Interviewer: This site poses an awkward chemical problem: exposed aromatic rings, greasy patches, charges of both signs and open stretches of backbone, all within reach of one small helical protein. The target is a MobA/VirD2-like nuclease domain-containing protein from Ruminococcus, possibly only one domain of it, and the binder is an 83-residue minibinder. Both structures and outcomes are computed, not measured: each effect comes from comparing the interface scores a structure prediction model gives.
The target sequence: MAKVDVIRNTYGGLRYLRNALNYVTDERALNVWGYGVNPYDVNMAYNQMLATRQYFGKVSGNPLLHIVIAYDITVQDLATAARYGDFGARFFAERFQLLYCTHEKDFEYGHFHTHIIINAVSFVDGYMIQSGPEEMRAYCDYLETMIGQKCDFEFDNKATYNR
The starting binder: MAPPMSFAELLRQLKVMLIFAVVYKDDPEMAEELKHAIKSWARQAKKAAKTEEDKEALRKMLEEFAGIFGDEEFKEELEEIVE

The predicted pose of the binder on its target:
């Protein structure tokens, strides 16, 4: 079973978007990619997300959604984890800028996992991303179809980059 | 290991770049970087275009970019990409 951690309680506004991008792309990050952003330059990716917010006049609300897909032991290699991560990221990419990467086993997760940092403001229409239980159940159903594993989600407010 | 992108996905990248261009059009250093990126992605989108509808959508997108910067040389470069 894959576990999807949904991190949406952020403070301090836009600095948390920069902090989240820097946190997930540290020395642990493998296969960094993105949609609607420059995946090779995290500072540019941040500025691209800010521009969307400025363009639509969005000055309040949560700046990001942070998704972690923690795969089970059946994912044994980076190429598989990266492919599943891209499936997970593409769900959001039609409407939202995002950056994602793969981490191996670390102090937070015992197996391969994908981090996805998603701009909360849509580049399509400026509407804010919705991440309630219904939306996250739909995401998990989509992900089950794409990776062939049962998926469940949990809301998590313990983002370390918020502290 | 960059995942491959379809024409629709490449056009979406260009649409997001259009927003960035509008916000930063008056920053000379950023504008030059944007023009280079736009041309690069436009060439990729042209190669991925398969139908006349794809080509027309790309042409319309690049006309919007040309209107943002007021740069006749850049406009001509974009027109050459879609020919």
């Amino acid at each position: 079973m894959a576990k999807v951690d949904v991190i949406r309680n952020t403070y301090g506004g836009l600095r948390y978007l920069r902090n989240a991008l820097n946190y997930v792309t540290d020395e642990r990050a493998l296969n960094v990619w993105g949609y609607g952003v420059n995946p090779y330059d995290v500072n540019m990716a941040y500025n691209q997300m800010l521009a969307t917010r400025q363009y639509f006049g969005k000055v309040s609300g949560n700046p990001l959604l942070h998704i972690v897909i923690a795969y089970d032991i059946t994912v044994q290699d980076l190429a598989t984890a990266a492919r599943y991560g891209d499936f997970g990221a593409r769900f959001f990419a039609e409407r939202f800028q995002l950056l994602y990467c793969t981490h191996e086993k670390d102090f937070e997760y015992g197996h391969f996992h994908t981090h996805i940092i998603i701009n909360a403001v849509s580049f399509v229409d400026g509407y804010m991303i919705q991440s309630g239980p219904e939306e996250m159940r739909a995401y998990c159903d989509y992900l089950e179809t794409m990776i062939g594993q049962k998926c469940d989600f949990e809301f998590d407010n313990k983002a370390t980059y918020n502290r | 290991m960059a995942p491959p992108m379809s024409f629709a996905e490449l056009l979406r990248q260009l649409k997001v770049m259009l927003i960035f261009a509008v916000v930063y059009k008056d920053d000379p250093e950023m504008a030059e970087e944007l023009k280079h990126a736009i041309k690069s992605w436009a060439r990729q989108a042209k190669k991925a275009a398969k139908t006349e509808e794809d080509k027309e959508a790309l042409r319309k997108m690049l006309e919007e970019f040309a209107g943002i910067f007021g740069d006749e040389e850049f406009k001509e470069e974009l027109e050459e990409i879609v020919e």
How does the starting design meet that surface?

Designer: In the model, the binder's N-terminal loop lies against target Trp33, Tyr35 and Asp86, and its Glu9 forms a salt bridge with target Arg90. Its first helix runs past target Gly36 and Phe123 to a helical patch around Met44, Asn47, Ala51 and Tyr55. Its second helix adds a contact to Met44.

Interviewer: Trial 1 joins two substitutions on the first helix, Arg12Asn + Ile19Trp. Any predicted binding penalty?

Designer: Yes, a large one, so the baseline stays as it is. Arg12 starts out against target Glu94 and Phe123, and Ile19 against Tyr55 and Phe123. With both changed, the model no longer places the binder with confidence, so there are no new contacts to interpret. Tryptophan's bulk may be too much for the space Ile19 fills, but the pair can't show which change is responsible.

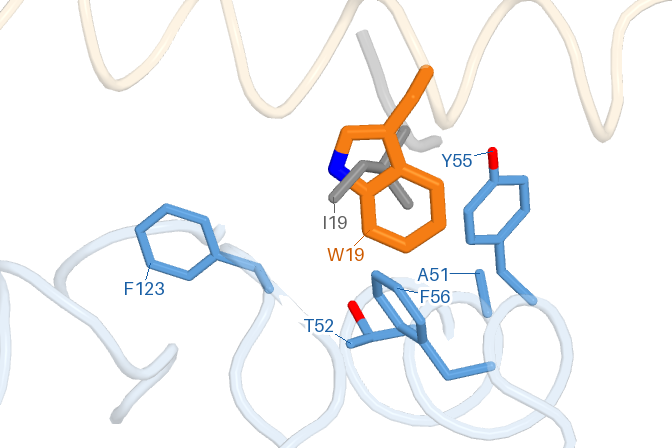
Ile19Trp in close-up, with the old side chain in gray, the new one in orange and target residues including Ala51, Tyr55 and Phe123 in blue. Each close-up shows one of several predicted models, with close polar atoms joined by dashes; the text counts only contacts that most of the models share.

Interviewer: Trial 2 is Ala2Ser + Gln13Met, one in the loop and one on the first helix. True or false: this variant is predicted to bind less tightly than the baseline.

Designer: True, it is predicted to bind less tightly, and neither substitution is kept. Ser2 still rests on target Trp33, as Ala2 does. Gln13 lies against Tyr35 and hydrogen-bonds to the backbone of Gly36; Met13 touches only Gly36. Methionine can't replace that hydrogen bond, which probably matters, although the two changes are untested apart here.

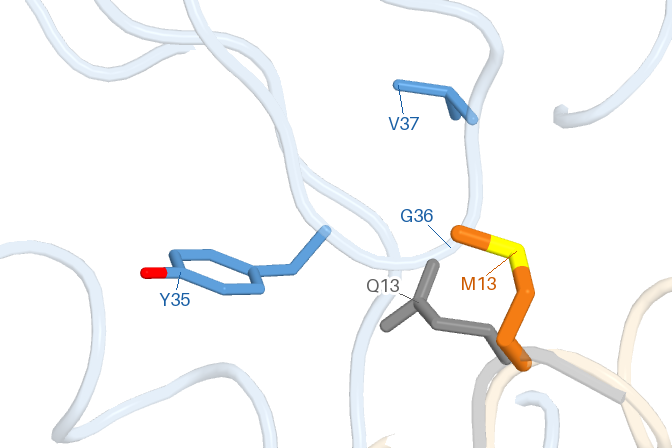
Gln13Met beside target residues Tyr35, Gly36 and Val37.

Interviewer: Trial 3 is Val22Phe, further along the first helix. Is predicted binding diminished?

Designer: No, it is undiminished, and not improved either, so Val22 stays. Both side chains pack against target Tyr55. The ring adds size but reaches no further target residue, which may be why so little changes.

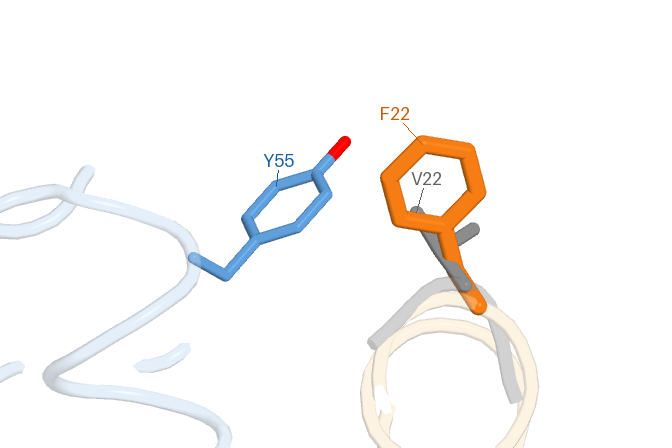
Val22Phe beside target Tyr55.

Interviewer: Trial 4 moves to the second helix with Met30Leu. Any predicted penalty?

Designer: None; it's a predicted bonus, and Leu30 joins the baseline. The contacts don't explain it. Met30 packs against target Met44, while Leu30 has no lasting contact with the target in this model.

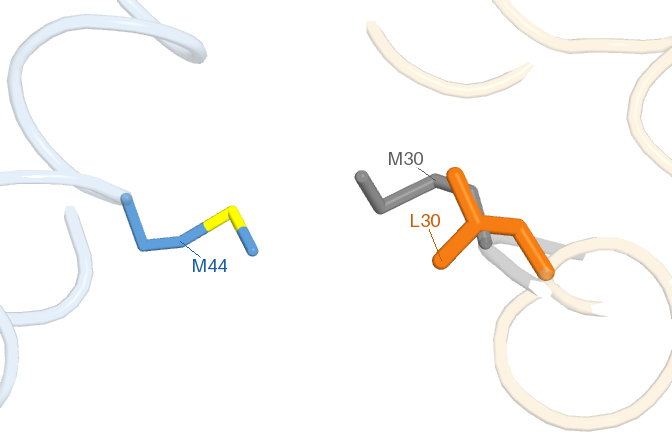
Met30Leu beside target Met44.

Interviewer: Trial 5 is Met17Phe + Ser40Ile, one substitution on each helix. True or false: the variant is predicted to bind less tightly than the baseline.

Designer: False; it is predicted to bind more tightly, and both substitutions carry forward. Met17 has no stable target contact, whereas Phe17 lies across Gly36, Val37, Asn38 and Gln48. Residue 40 of the binder touches nothing steadily before or after. The large aromatic surface at 17 is a plausible source of the gain, but the trial doesn't separate the two. Gln13 also now bonds to the backbone of Val37, and the binder's Glu33 sits near target Asp41, a pairing of like charges.

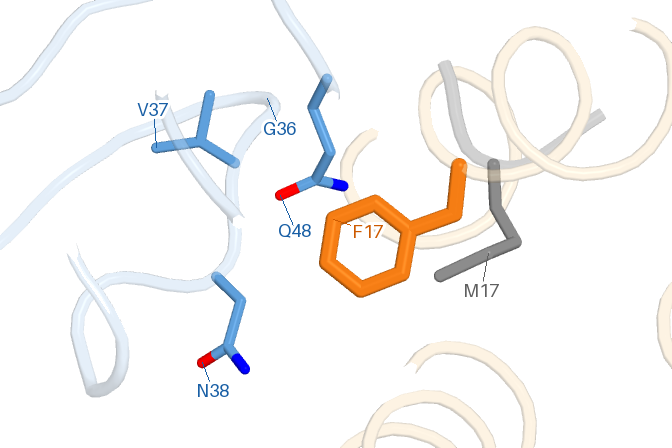
Met17Phe beside target residues Gly36, Val37, Asn38 and Gln48.

Interviewer: Trial 6 is Pro4Glu + Val16Leu, in the loop and on the first helix. Is predicted binding diminished?

Designer: Yes, severely, and the baseline is unchanged. Yet both positions keep their listed contacts: residue 4 still hydrogen-bonds through its own backbone to target Arg90, and residue 16 still meets Gly36, Gln97 and Phe123. The losses are elsewhere, with Phe17 leaving Gly36, Ile19 leaving Phe123 and Leu34 leaving Met44. Why those contacts slip isn't clear, and neither substitution can be singled out.

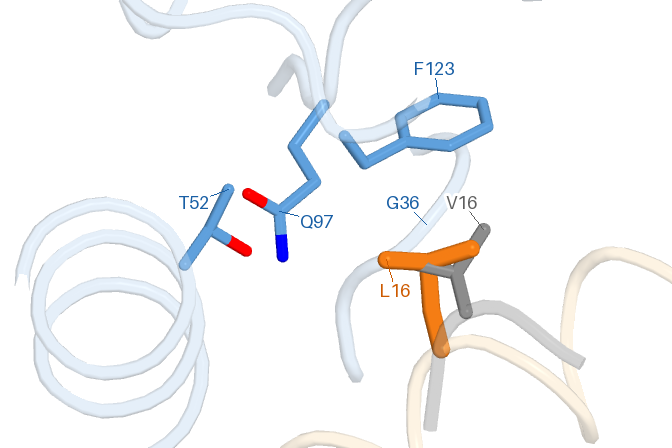
Val16Leu beside target residues Gly36, Thr52, Gln97 and Phe123.

Interviewer: Trial 7 is Ala2Pro, at the start of the loop. Any predicted penalty?

Designer: None, and no bonus either, so Ala2 stays. Both residues rest on target Trp33. They are small and nonpolar, which fits the near-equal result.

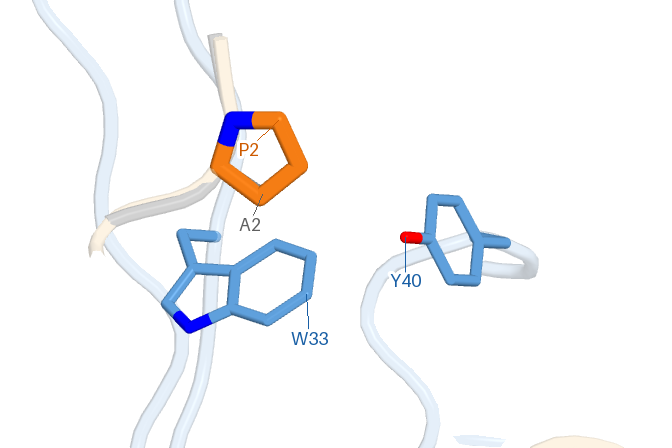
Ala2Pro beside target residues Trp33 and Tyr40.

Interviewer: Trial 8 combines Val16Leu + Phe20Ser on the first helix with Trp41Phe on the second. True or false: it is predicted to bind less tightly than the baseline.

Designer: False; it is predicted to bind more tightly, and all three enter the baseline. Leu16 keeps Gly36 and Phe123 but gives up Gln97. Phe20 packs on Asn47, Gln48 and Ala51, while Ser20 only grazes the last two. Phe41 keeps Trp33 and Pro39 and adds target Tyr40, so an aromatic ring still faces that aromatic patch. Around them, Arg12 gains a hydrogen bond to the backbone of Glu94, Gln13 one to that of Gly34, and Tyr24 one to that of Asn47. The credit belongs to the trio. Val16Leu is also in the failed pair of trial 6, which throws some suspicion on Pro4Glu there.

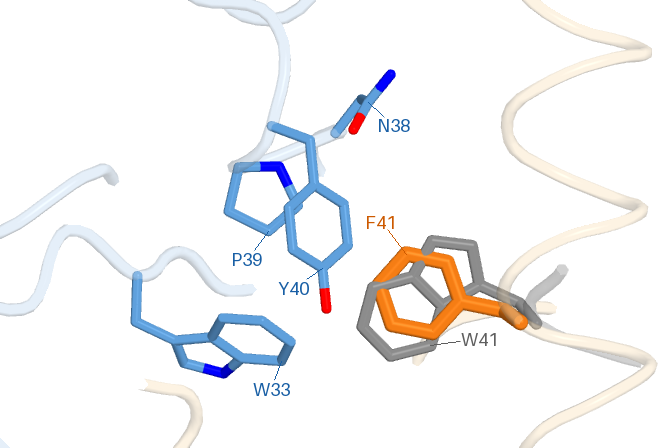
Trp41Phe beside target residues Trp33, Asn38, Pro39 and Tyr40.

Interviewer: Trial 9 changes neighbors on the first helix, Val23Phe + Tyr24Glu. Is predicted binding diminished?

Designer: Yes, severely, and neither is kept. Val23 packs on Ala51, Gln54 and Tyr55; Phe23 loses Gln54. Tyr24 packs on Asn47 and Ala51 and hydrogen-bonds to the backbone of Asn47, but Glu24 makes only faint contact nearby. Swapping an aromatic side chain for a charged one probably costs packing, though the shares of the two changes remain unknown.

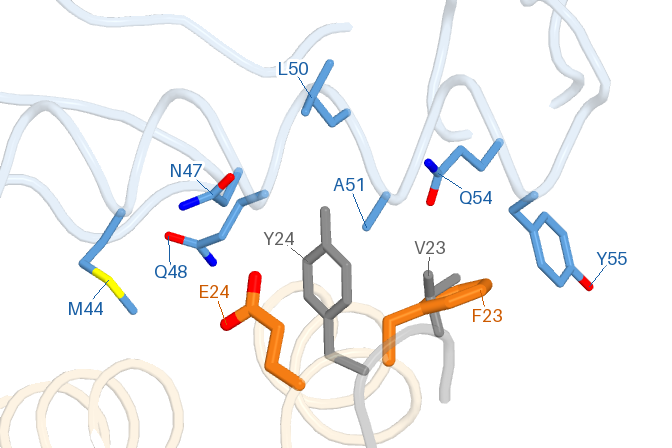
Val23Phe and Tyr24Glu beside target residues including Met44, Asn47, Ala51, Gln54 and Tyr55.

Interviewer: Trial 10 is Gln13Leu + Leu16Phe + Leu34Asp, the third being on the second helix. Any predicted penalty?

Designer: Yes, a plain one, and the baseline holds. Gln13 bonds to the backbone of Gly34 and Gly36 and packs on Tyr35; Leu13 has only Val37. Phe16 keeps Gly36 and Phe123, while Asp34 loses Leu34's contact with Met44. The whole pose shifts, and Glu9 loses its salt bridge with Arg90. Leucine's inability to hydrogen-bond through its side chain may contribute, but three changes are tangled together.

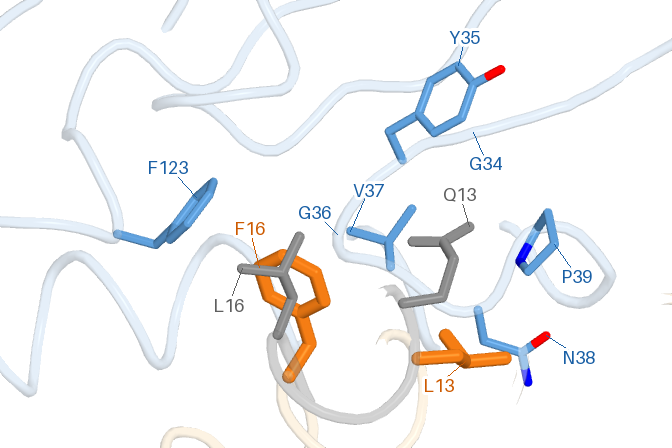
Gln13Leu and Leu16Phe beside target residues including Tyr35, Gly36, Val37 and Phe123.

Interviewer: Trial 11 is Ser20Gly, on the first helix. True or false: it is predicted to bind less tightly than the baseline.

Designer: False; predicted binding is roughly equal, and Ser20 stays. Serine barely reaches Gln48 and Ala51, and glycine barely reaches Ala51. With so little contact to lose, a small effect is unsurprising.

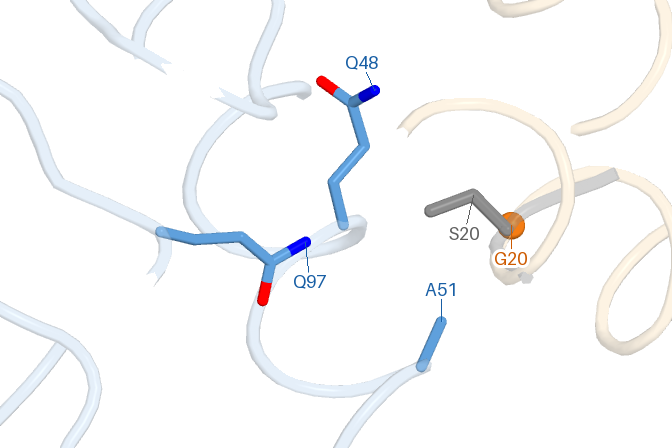
Ser20Gly beside target residues Gln48, Ala51 and Gln97.

Interviewer: Trial 12 is Val23Tyr, on its own this time. Is predicted binding diminished?

Designer: Yes, diminished, so Val23 stays. Tyr23 keeps Ala51 and Gln54 but loses Tyr55. Elsewhere, Arg12 loses its bond to the backbone of Glu94, and the binder's Gln44 loses its bond to target Tyr40. The larger side chain probably disturbs a fit that valine allows.

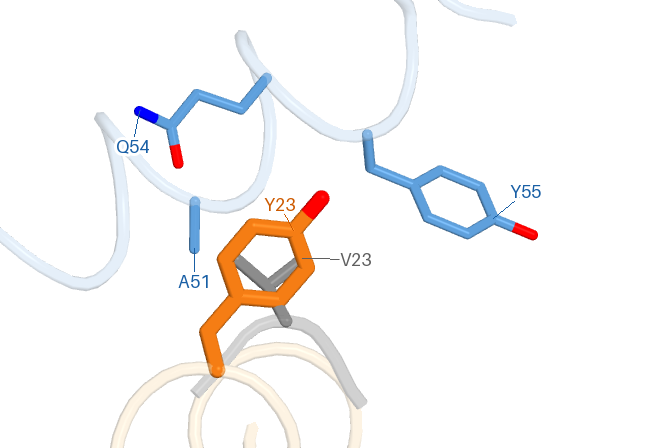
Val23Tyr beside target residues Ala51, Gln54 and Tyr55.

Interviewer: Trial 13 returns to Arg12Asn, now alone. Any predicted penalty?

Designer: None, and no bonus either; Arg12 stays. Arginine's side chain bonds to the backbone of Glu94, and the shorter asparagine holds nothing steadily. That bond seems dispensable in this model. It also shifts suspicion for trial 1 toward Ile19Trp, with the caution that the baseline has changed since.

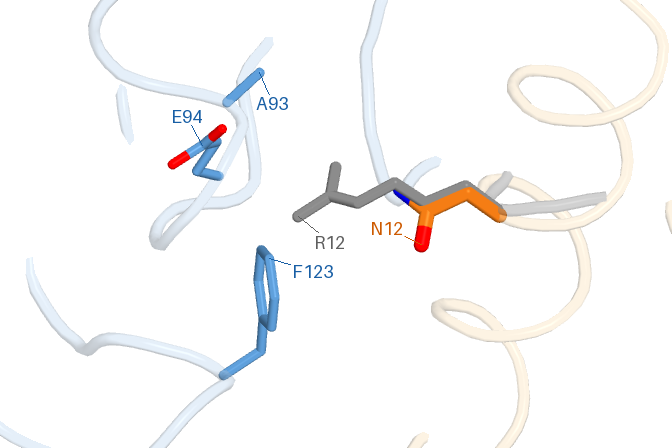
Arg12Asn beside target residues Ala93, Glu94 and Phe123.

Interviewer: Trial 14 is Pro3Asp + Leu16Ala, in the loop and on the first helix. True or false: it is predicted to bind less tightly than the baseline.

Designer: False; predicted binding is roughly equal, and neither is adopted. Pro3 packs on Trp33 and Asp86. Asp3 gives those up for a salt bridge with target Arg83, an attraction of opposite charges, and a hydrogen bond from its own backbone to Arg90. Ala16 still touches Gly36 and Phe123. Gains and losses may cancel, but the pair hides each one's effect.

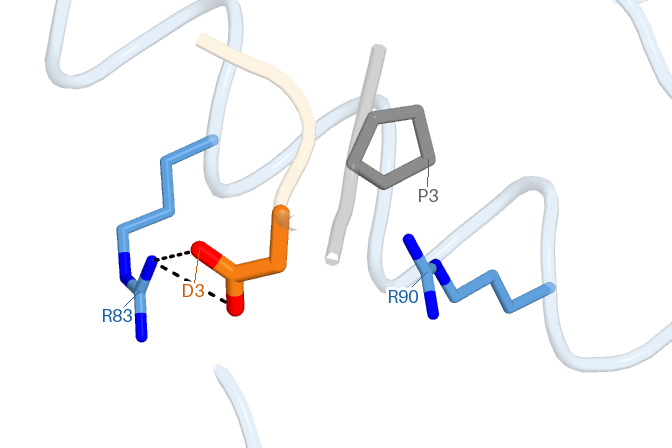
Pro3Asp beside target residues Arg83 and Arg90, with the old binder laid onto the new pose.

Interviewer: Trial 15 is Ala2Pro + Gln13Thr, in the loop and on the first helix. Is predicted binding diminished?

Designer: Yes, diminished, and the baseline stands. Pro2 still rests on Trp33. Thr13 has no steady target contact, so the bonds to the backbone of Gly34 and Gly36 and the packing on Tyr35 all go. Ala2Pro alone is neutral in trial 7, on an earlier baseline, so the shorter threonine is the likelier cause.

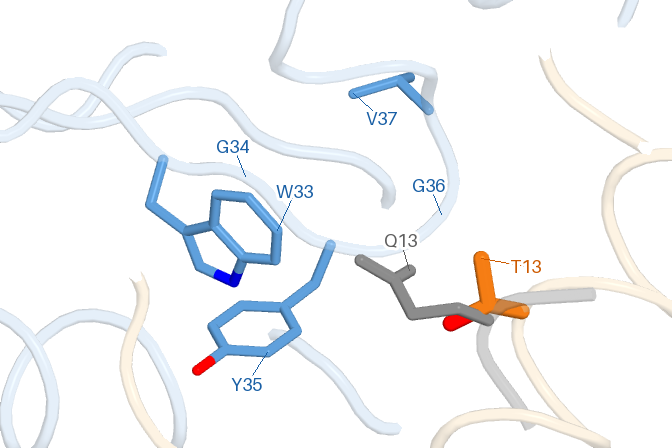
Gln13Thr beside target residues Trp33, Gly34, Tyr35, Gly36 and Val37.

Interviewer: Trial 16 is Gln44Glu, on the second helix. Any predicted penalty?

Designer: None, and no bonus either, so Gln44 stays. Gln44 hydrogen-bonds to target Tyr40, and Glu44 makes no steady contact. That single bond appears to add little in the model.

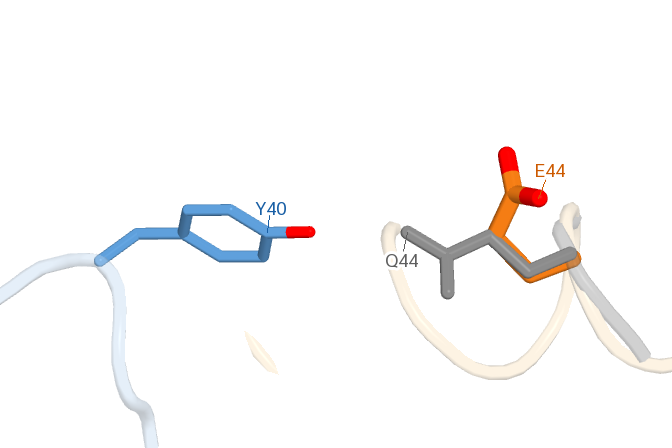
Gln44Glu beside target Tyr40.

Interviewer: Which design is the best overall, then?

Designer: The one from trial 8, carrying Val16Leu, Met17Phe, Phe20Ser, Met30Leu, Ser40Ile and Trp41Phe. It is predicted to bind far better than the start, with a confidently modelled interface.
The final binder: MAPPMSFAELLRQLKLFLISAVVYKDDPELAEELKHAIKIFARQAKKAAKTEEDKEALRKMLEEFAGIFGDEEFKEELEEIVE

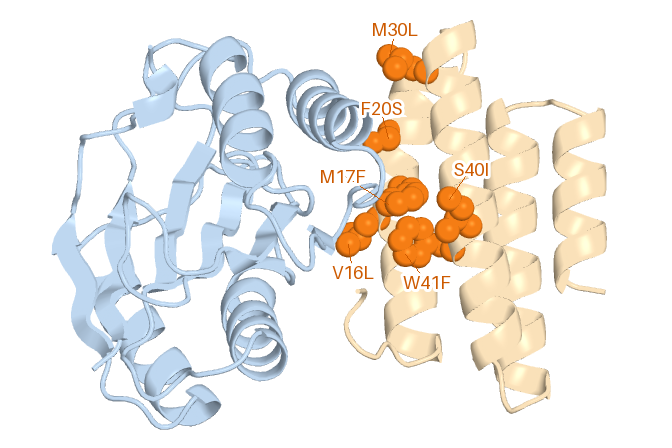
The whole final complex, with the target in pale blue, the binder in pale orange and the side chains that differ from the start as orange spheres.

Interviewer: What does this target want from a binder?

Designer: The predictions favor a mostly nonpolar first helix with one well-placed polar residue. That residue is Gln13, which reaches the backbone of Gly34 and Gly36. Methionine, leucine and threonine there all appear in weaker variants, though always alongside another change. Position 23 favors compact valine: tyrosine alone is worse, and phenylalanine falls within a much worse pair. Ile19 fits between Tyr55 and Phe123, and tryptophan there is suspect.

Interviewer: And the aromatic positions?

Designer: Phe17 over Gly36 and Val37, and Phe41 against Trp33, Pro39 and Tyr40, both arrive in improved combinations, so aromatic rings look suitable there without being proven individually. Tyr24 is best left alone, since a glutamate there belongs to a much worse pair. On the second helix, Leu30 is favored for reasons the contacts don't show, and Leu34 offers Met44 a greasy partner.

Interviewer: Where is there freedom, and what is best avoided?

Designer: Positions 2, 12, 20, 22 and 44 each tolerate at least one single substitution with little predicted change. Position 16 accepts leucine, and perhaps alanine. Glu9 pairs sensibly with Arg90 but is never varied, and Glu33 near Asp41 is an untested like-charge pairing. The main things to avoid are extra bulk at 23, loss of the hydrogen-bonding side chain at 13 and, more tentatively, charge at 4, 24 or 34, where it appears only in losing combinations.